Target, a cupin type-2 domain-containing protein from Actinomycetes: MHAFSWTPDDMVFEAEYNVAGRRLFPWPGVPEPFWGGAWVSVPEGETSTSHNHDENEMFFIFEGTGVMRIGDEERRVSKGDTIFITPFKDHTLTNDTDKPLIFLTIWWGGAEAEAKRAAAEEASA

Starting design, a 77-residue minibinder: SNESAKEQLKQQIEWVKKQIEEFEKMIKRVEKKIKKAAKDGDEEKLKKAQEVYAFLMAQKENGKMLLSIFEQILAML

Predicted starting complex, target first:
Amino acid sequence: MHAFSWTPDDMVFEAEYNVAGRRLFPWPGVPEPFWGGAWVSVPEGETSTSHNHDENEMFFIFEGTGVMRIGDEERRVSKGDTIFITPFKDHTLTNDTDKPLIFLTIWWGGAEAEAKRAAAEEASA
Amino acid sequence: SNESAKEQLKQQIEWVKKQIEEFEKMIKRVEKKIKKAAKDGDEEKLKKAQEVYAFLMAQKENGKMLLSIFEQILAML
Repeated sequence: MHAFSWTPDDMVFEAEYNVAGRRLFPWPGVPEPFWGGAWVSVPEGETSTSHNHDENEMFFIFEGTGVMRIGDEERRVSKGDTIFITPFKDHTLTNDTDKPLIFLTIWWGGAEAEAKRAAAEEASA
Repeated sequence: SNESAKEQLKQQIEWVKKQIEEFEKMIKRVEKKIKKAAKDGDEEKLKKAQEVYAFLMAQKENGKMLLSIFEQILAML
């Protein structure tokens, strides 16, 4: 059994993204997969740094409410909402409340994942 | 909306299934290498092939984990 647990104190602030997070990988005893993930908390009154990337990304809102912006689209989100972010779309999540806003993010695809797949292919040849 | 999220998720499920299939193909090739190395008595090649096999099996399992997550989310939509 490979299990992972976290508490809010396990999250590390990532200044580049203006959020606190706990990355799923590296996970002891589990080889790094072709996808990634993290538990993320947006601090009260803060907005995550706007950025984009060549990966698909999906947010699953675990706790709280806030405002999701993807490109020119904006929507209030809350617990249980699932949000897809397609490659190269600028995105932010704003915690406009005085309570925690916590989500699980998963990302996959992109050039880094393809490089890992190609390396595995070569190793098996 | 919900219909768009379902369609996108179904597309990603198919992509994940393809990644799992690619790992299965790699595993089959490495299984052949293991059999040949064992037959040849080549202990160095056997050990290396077994290490690659273990890595690929873990990658397949990790892919099935992601697939299970996506399928569960799809069922909620």

The site combined a hydrophobic strand surface on the target (M58, F60, T82, F84, I106, W108), a loop from P31 to W35, and the C-terminal helix around A120 to S124. Two binder helices lay across it. All structures and binding effects here are model predictions, and experiments might show otherwise. Each variant was built on and compared with the reference, the best design up to that point.

## Variant 1: L66->V

L66->V was predicted to impair binding. In binder helix 2, L66 had rested against target W35, and with valine the complex could not be modelled reliably. The shorter, β-branched side chain may have fallen short of the indole ring.

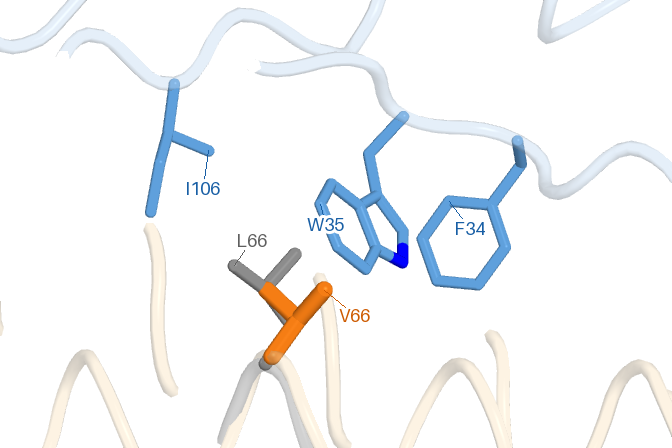
L66->V beside target F34, W35 and I106, with the old side chain gray, the new one orange and target residues blue. Only one of the repeated predictions is pictured each time, with dashes for its possible hydrogen bonds; some don't hold up in repeat predictions, and the text doesn't count them.

## Variant 2: V30->K

With V30->K in binder helix 1, the modelled interaction got weaker. Valine had packed against S124 near the target's C-terminus, whereas the lysine variant had no dependable placement. A long, charged side chain may have fitted poorly at this close contact.

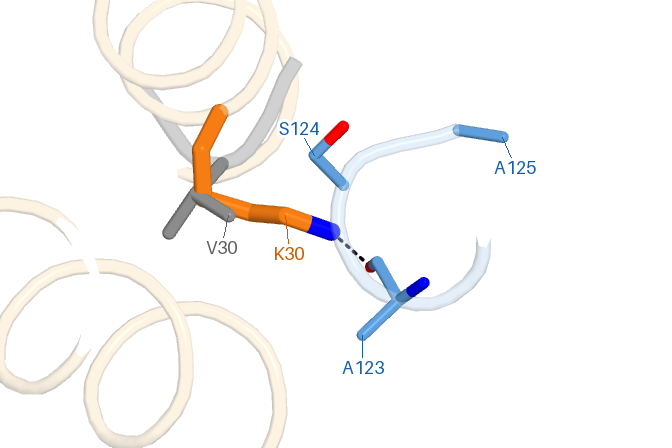
V30->K with target A123, S124 and A125.

## Variant 3: L66->W

L66->W was predicted to diminish binding. Leucine's contact with target W35 gave way to an uncertain binding mode. Since a larger and a smaller hydrophobic residue had both lost ground, shape probably mattered here as well as hydrophobicity.

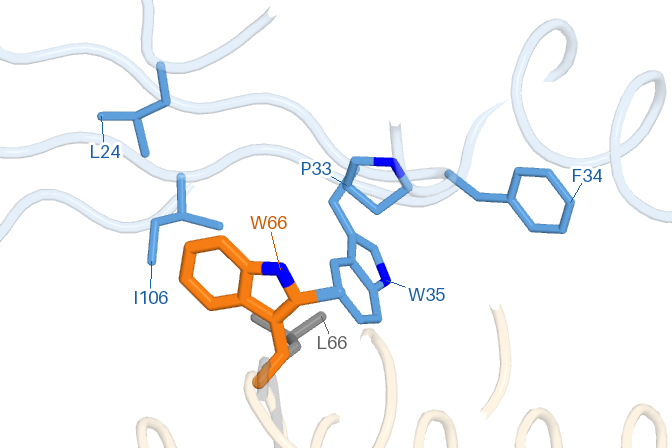
L66->W among target L24, P33, F34, W35 and I106.

## Variant 4: G63->A

G63->A left predicted binding about the same. The helix 2 glycine had only grazed target F34, and alanine's methyl group packed against it. Binder L66 also reached F34 while binder Q19 lost it, so the changes may have cancelled out. Glycine was retained.

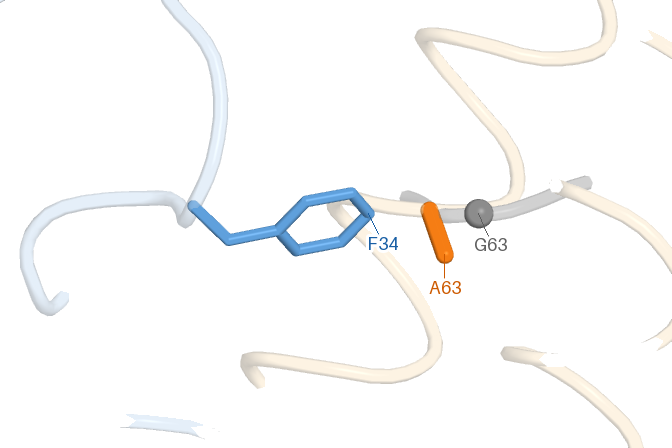
G63->A next to target F34.

## Variant 5: L66->Y

The modelled interface deteriorated with L66->Y. Where leucine had met target W35, tyrosine yielded no trustworthy arrangement of the chains. Like tryptophan, it may have been too bulky and rigid for the space.

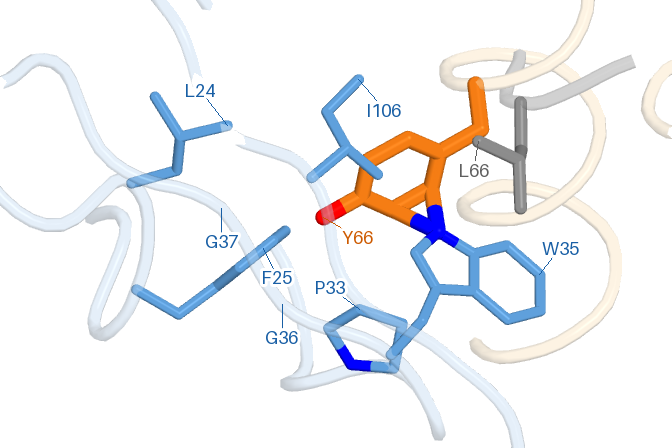
L66->Y with target L24, F25, P33, W35, G36, G37 and I106.

## Variant 6: F23->Y

F23->Y was predicted to improve binding, and the variant became the reference. Both rings packed from helix 1 against target F34. Tyrosine preserved that aromatic pairing and added a hydroxyl, but no new hydrogen bond appeared, so the contacts did not explain the gain.

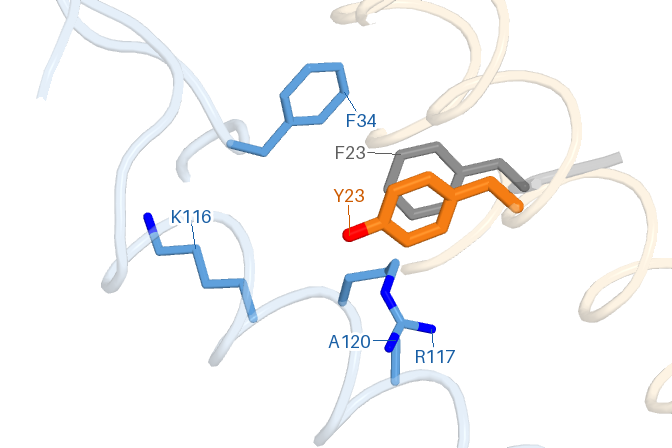
F23->Y with target F34, K116, R117 and A120.

## Variant 7: Q8->M and A58->S

Together, Q8->M and A58->S were predicted to boost binding, and both were carried forward. Position 8 in helix 1 still touched target F84, and position 58 in helix 2 still touched target P31, while binder I69 lost target I106. Nonpolar methionine plausibly suited the F84 ring better than glutamine had, but neither mutation was tested alone.

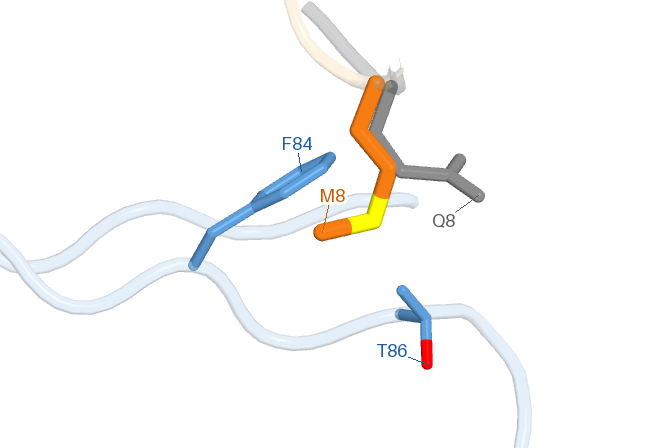
Q8->M near target F84 and T86.

## Variant 8: L9->R and Y23->N

With L9->R and Y23->N, the modelled interaction got much weaker, and the binder's position became uncertain. In the reference, L9 had brushed target M58 and Y23 had packed on target F34. A charge beside the hydrophobic strands, the loss of an aromatic ring, or both could have been responsible.

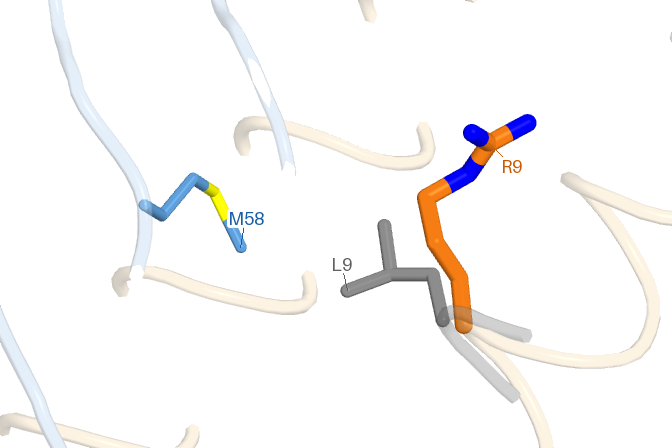
L9->R near target M58, with the variant laid onto the earlier design's pose.

## Variant 9: W15->Y

W15->Y was predicted to impair binding. From helix 1, tryptophan had spanned target F34, W108, G109 and A113, but tyrosine kept only W108, suggesting that its smaller ring could not cover the patch. Binder L9 gained target M58 and binder F55 gained target A120. However, the binder's Q12 hydrogen bond to target N56, E22 contact with target R117 and R29 salt bridge to target E121 all disappeared.

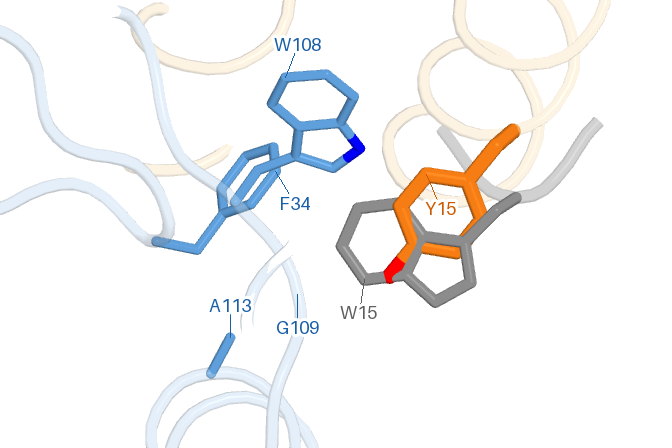
W15->Y with target F34, W108, G109 and A113.

## Variant 10: E22->Q

The modelled interface was essentially unchanged by E22->Q, which was not kept. This helix 1 glutamate had packed on target R117 while lying close to the like charge of target E121. Glutamine held the packing and removed the repulsion, but perhaps also gave up some attraction to the arginine.

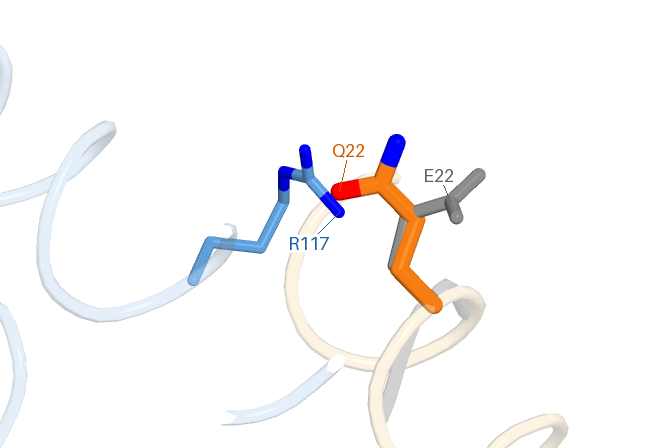
E22->Q beside target R117.

## Variant 11: L66->Y

On the updated reference, L66->Y was predicted to diminish binding sharply. Leucine now touched both W35 and W108 of the target, and tyrosine again left the complex without a reliable model. The intervening mutations had apparently made no room for a ring.

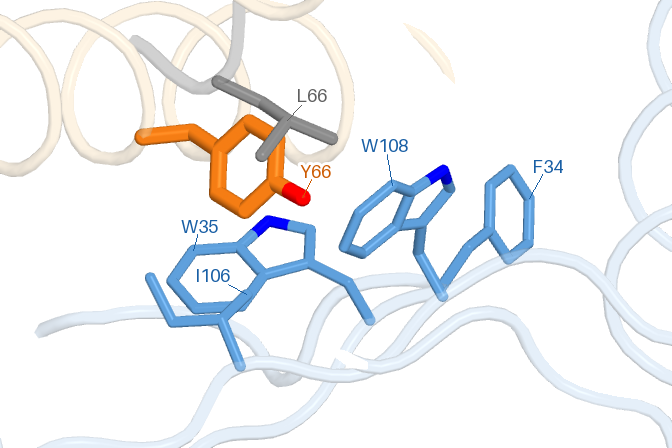
L66->Y with target F34, W35, I106 and W108.

## Variant 12: N62->S

The modelled interaction got stronger with N62->S, giving a new reference. Like asparagine, serine packed from helix 2 on target P33 and kept the backbone hydrogen bond with target W35. A smaller side chain may have sat more easily against the loop, though the unchanged contacts left the cause open.

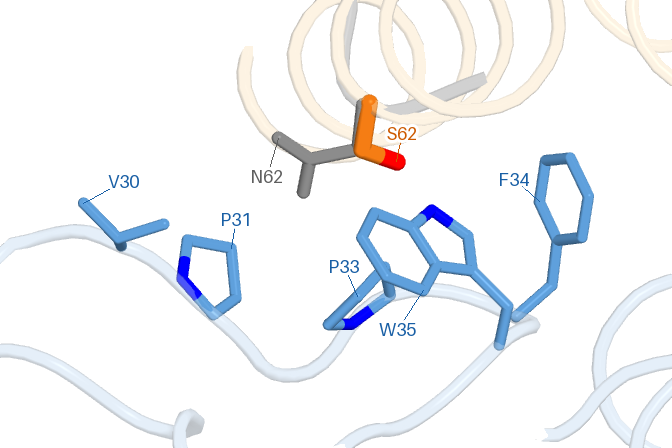
N62->S along target V30, P31, P33, F34 and W35.

## Variant 13: W15->Y

Repeated with S62 in place, W15->Y made the modelled interface deteriorate. Tyrosine held target W108 and G109 but lost F34 and A113. Binder I69 and F70 gained target I106 and M58, respectively, while binder L66 lost target W108. Both attempts had lost F34 and A113, pointing to the value of the indole's reach.

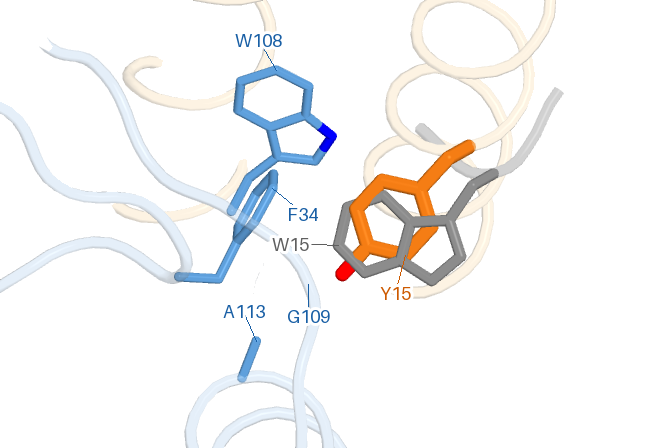
W15->Y against target F34, W108, G109 and A113.

## Variant 14: Q12->A

Q12->A was predicted to improve binding and was adopted. In helix 1, glutamine had hydrogen-bonded to target N56 and W108 and packed on F84 and W108. Alanine kept only the W108 packing.

Elsewhere, binder L9, Q59 and F70 gained target F84, F34 and M58, respectively. Binder E22 and L66 lost target R117 and W108, and binder K33 lost its hydrogen bond to the target S124 backbone. Removing a polar side chain from a largely hydrophobic patch may have let the helices settle better, outweighing the lost bonds.

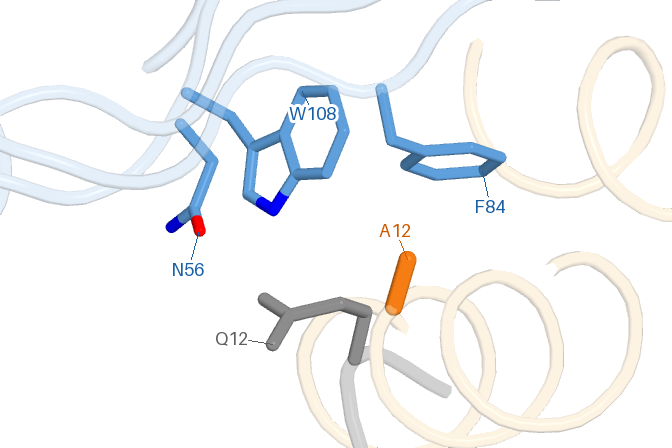
Q12->A with target N56, F84 and W108.

## Variant 15: L9->T

L9->T made little difference to predicted binding, so leucine stayed. Both residues packed on target F84, while binder V16 gained target F34 and binder M76 lost target F60. This contact apparently did not need leucine's full bulk.

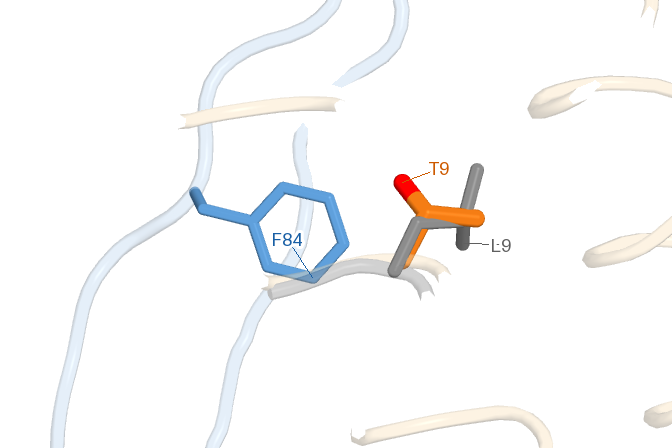
L9->T next to target F84.

## Variant 16: M26->Q

With M26->Q in helix 1, the modelled interaction got weaker. Glutamine kept methionine's contacts with target A120, E121 and S124 and added a hydrogen bond to E121. Binder E22 regained target R117 and moved away from E121, binder K33 regained its bond to the target S124 backbone, and binder Q59 lost its packing on target F34. The extra polar contacts may not have repaid the cost of shedding water from an amide.

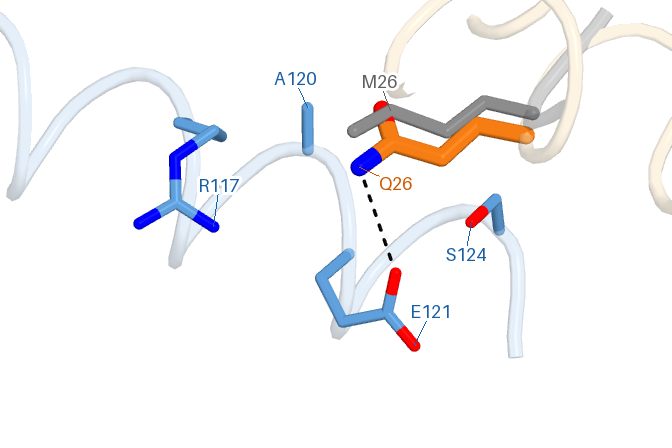
M26->Q with target R117, A120, E121 and S124.

## The resulting design

Variant 14 was the best overall: SNESAKEMLKQAIEWVKKQIEEYEKMIKRVEKKIKKAAKDGDEEKLKKAQEVYAFLMSQKESGKMLLSIFEQILAML

It carried Q8->M, Q12->A, F23->Y, A58->S and N62->S. Its interface was modelled with confidence, and its predicted binding was far better than that of the starting design.

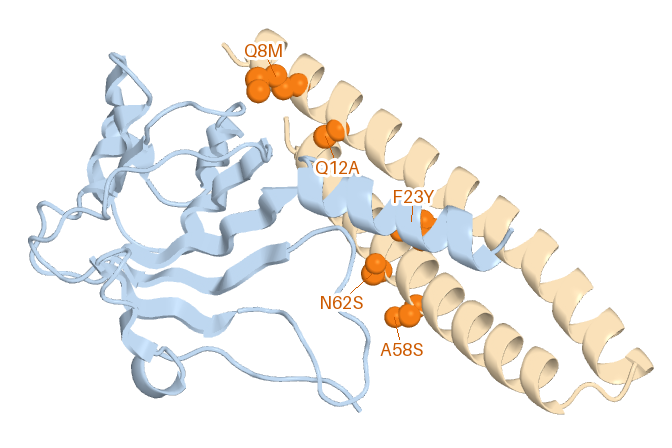
The whole final complex, with the target pale blue, the binder pale orange and side chains that differ from the start as orange spheres.

## What the predictions favored

The predictions favored closely fitted hydrophobic packing around target F34, W35 and W108. On the binder, this meant tryptophan at 15 to bridge F34 and W108, tyrosine at 23 against F34, and leucine at 66 against W35. Small residues did better at 12 (alanine) and 62 (serine), while M8 and S58 were supported only as a pair. Against the target's C-terminal helix, nonpolar M26 and V30 were preferred. Binder I69, F70, I73 and M76 covered the target's strands but were never varied.

Substitutions to avoid in these models were valine, tyrosine or tryptophan at 66, tyrosine at 15, lysine at 30, glutamine at 26, and R9 combined with N23. T9, Q22 and A63 were tolerated without benefit. Overall, the predictions favored side chains of the right size and nonpolar character over extra hydrogen bonds.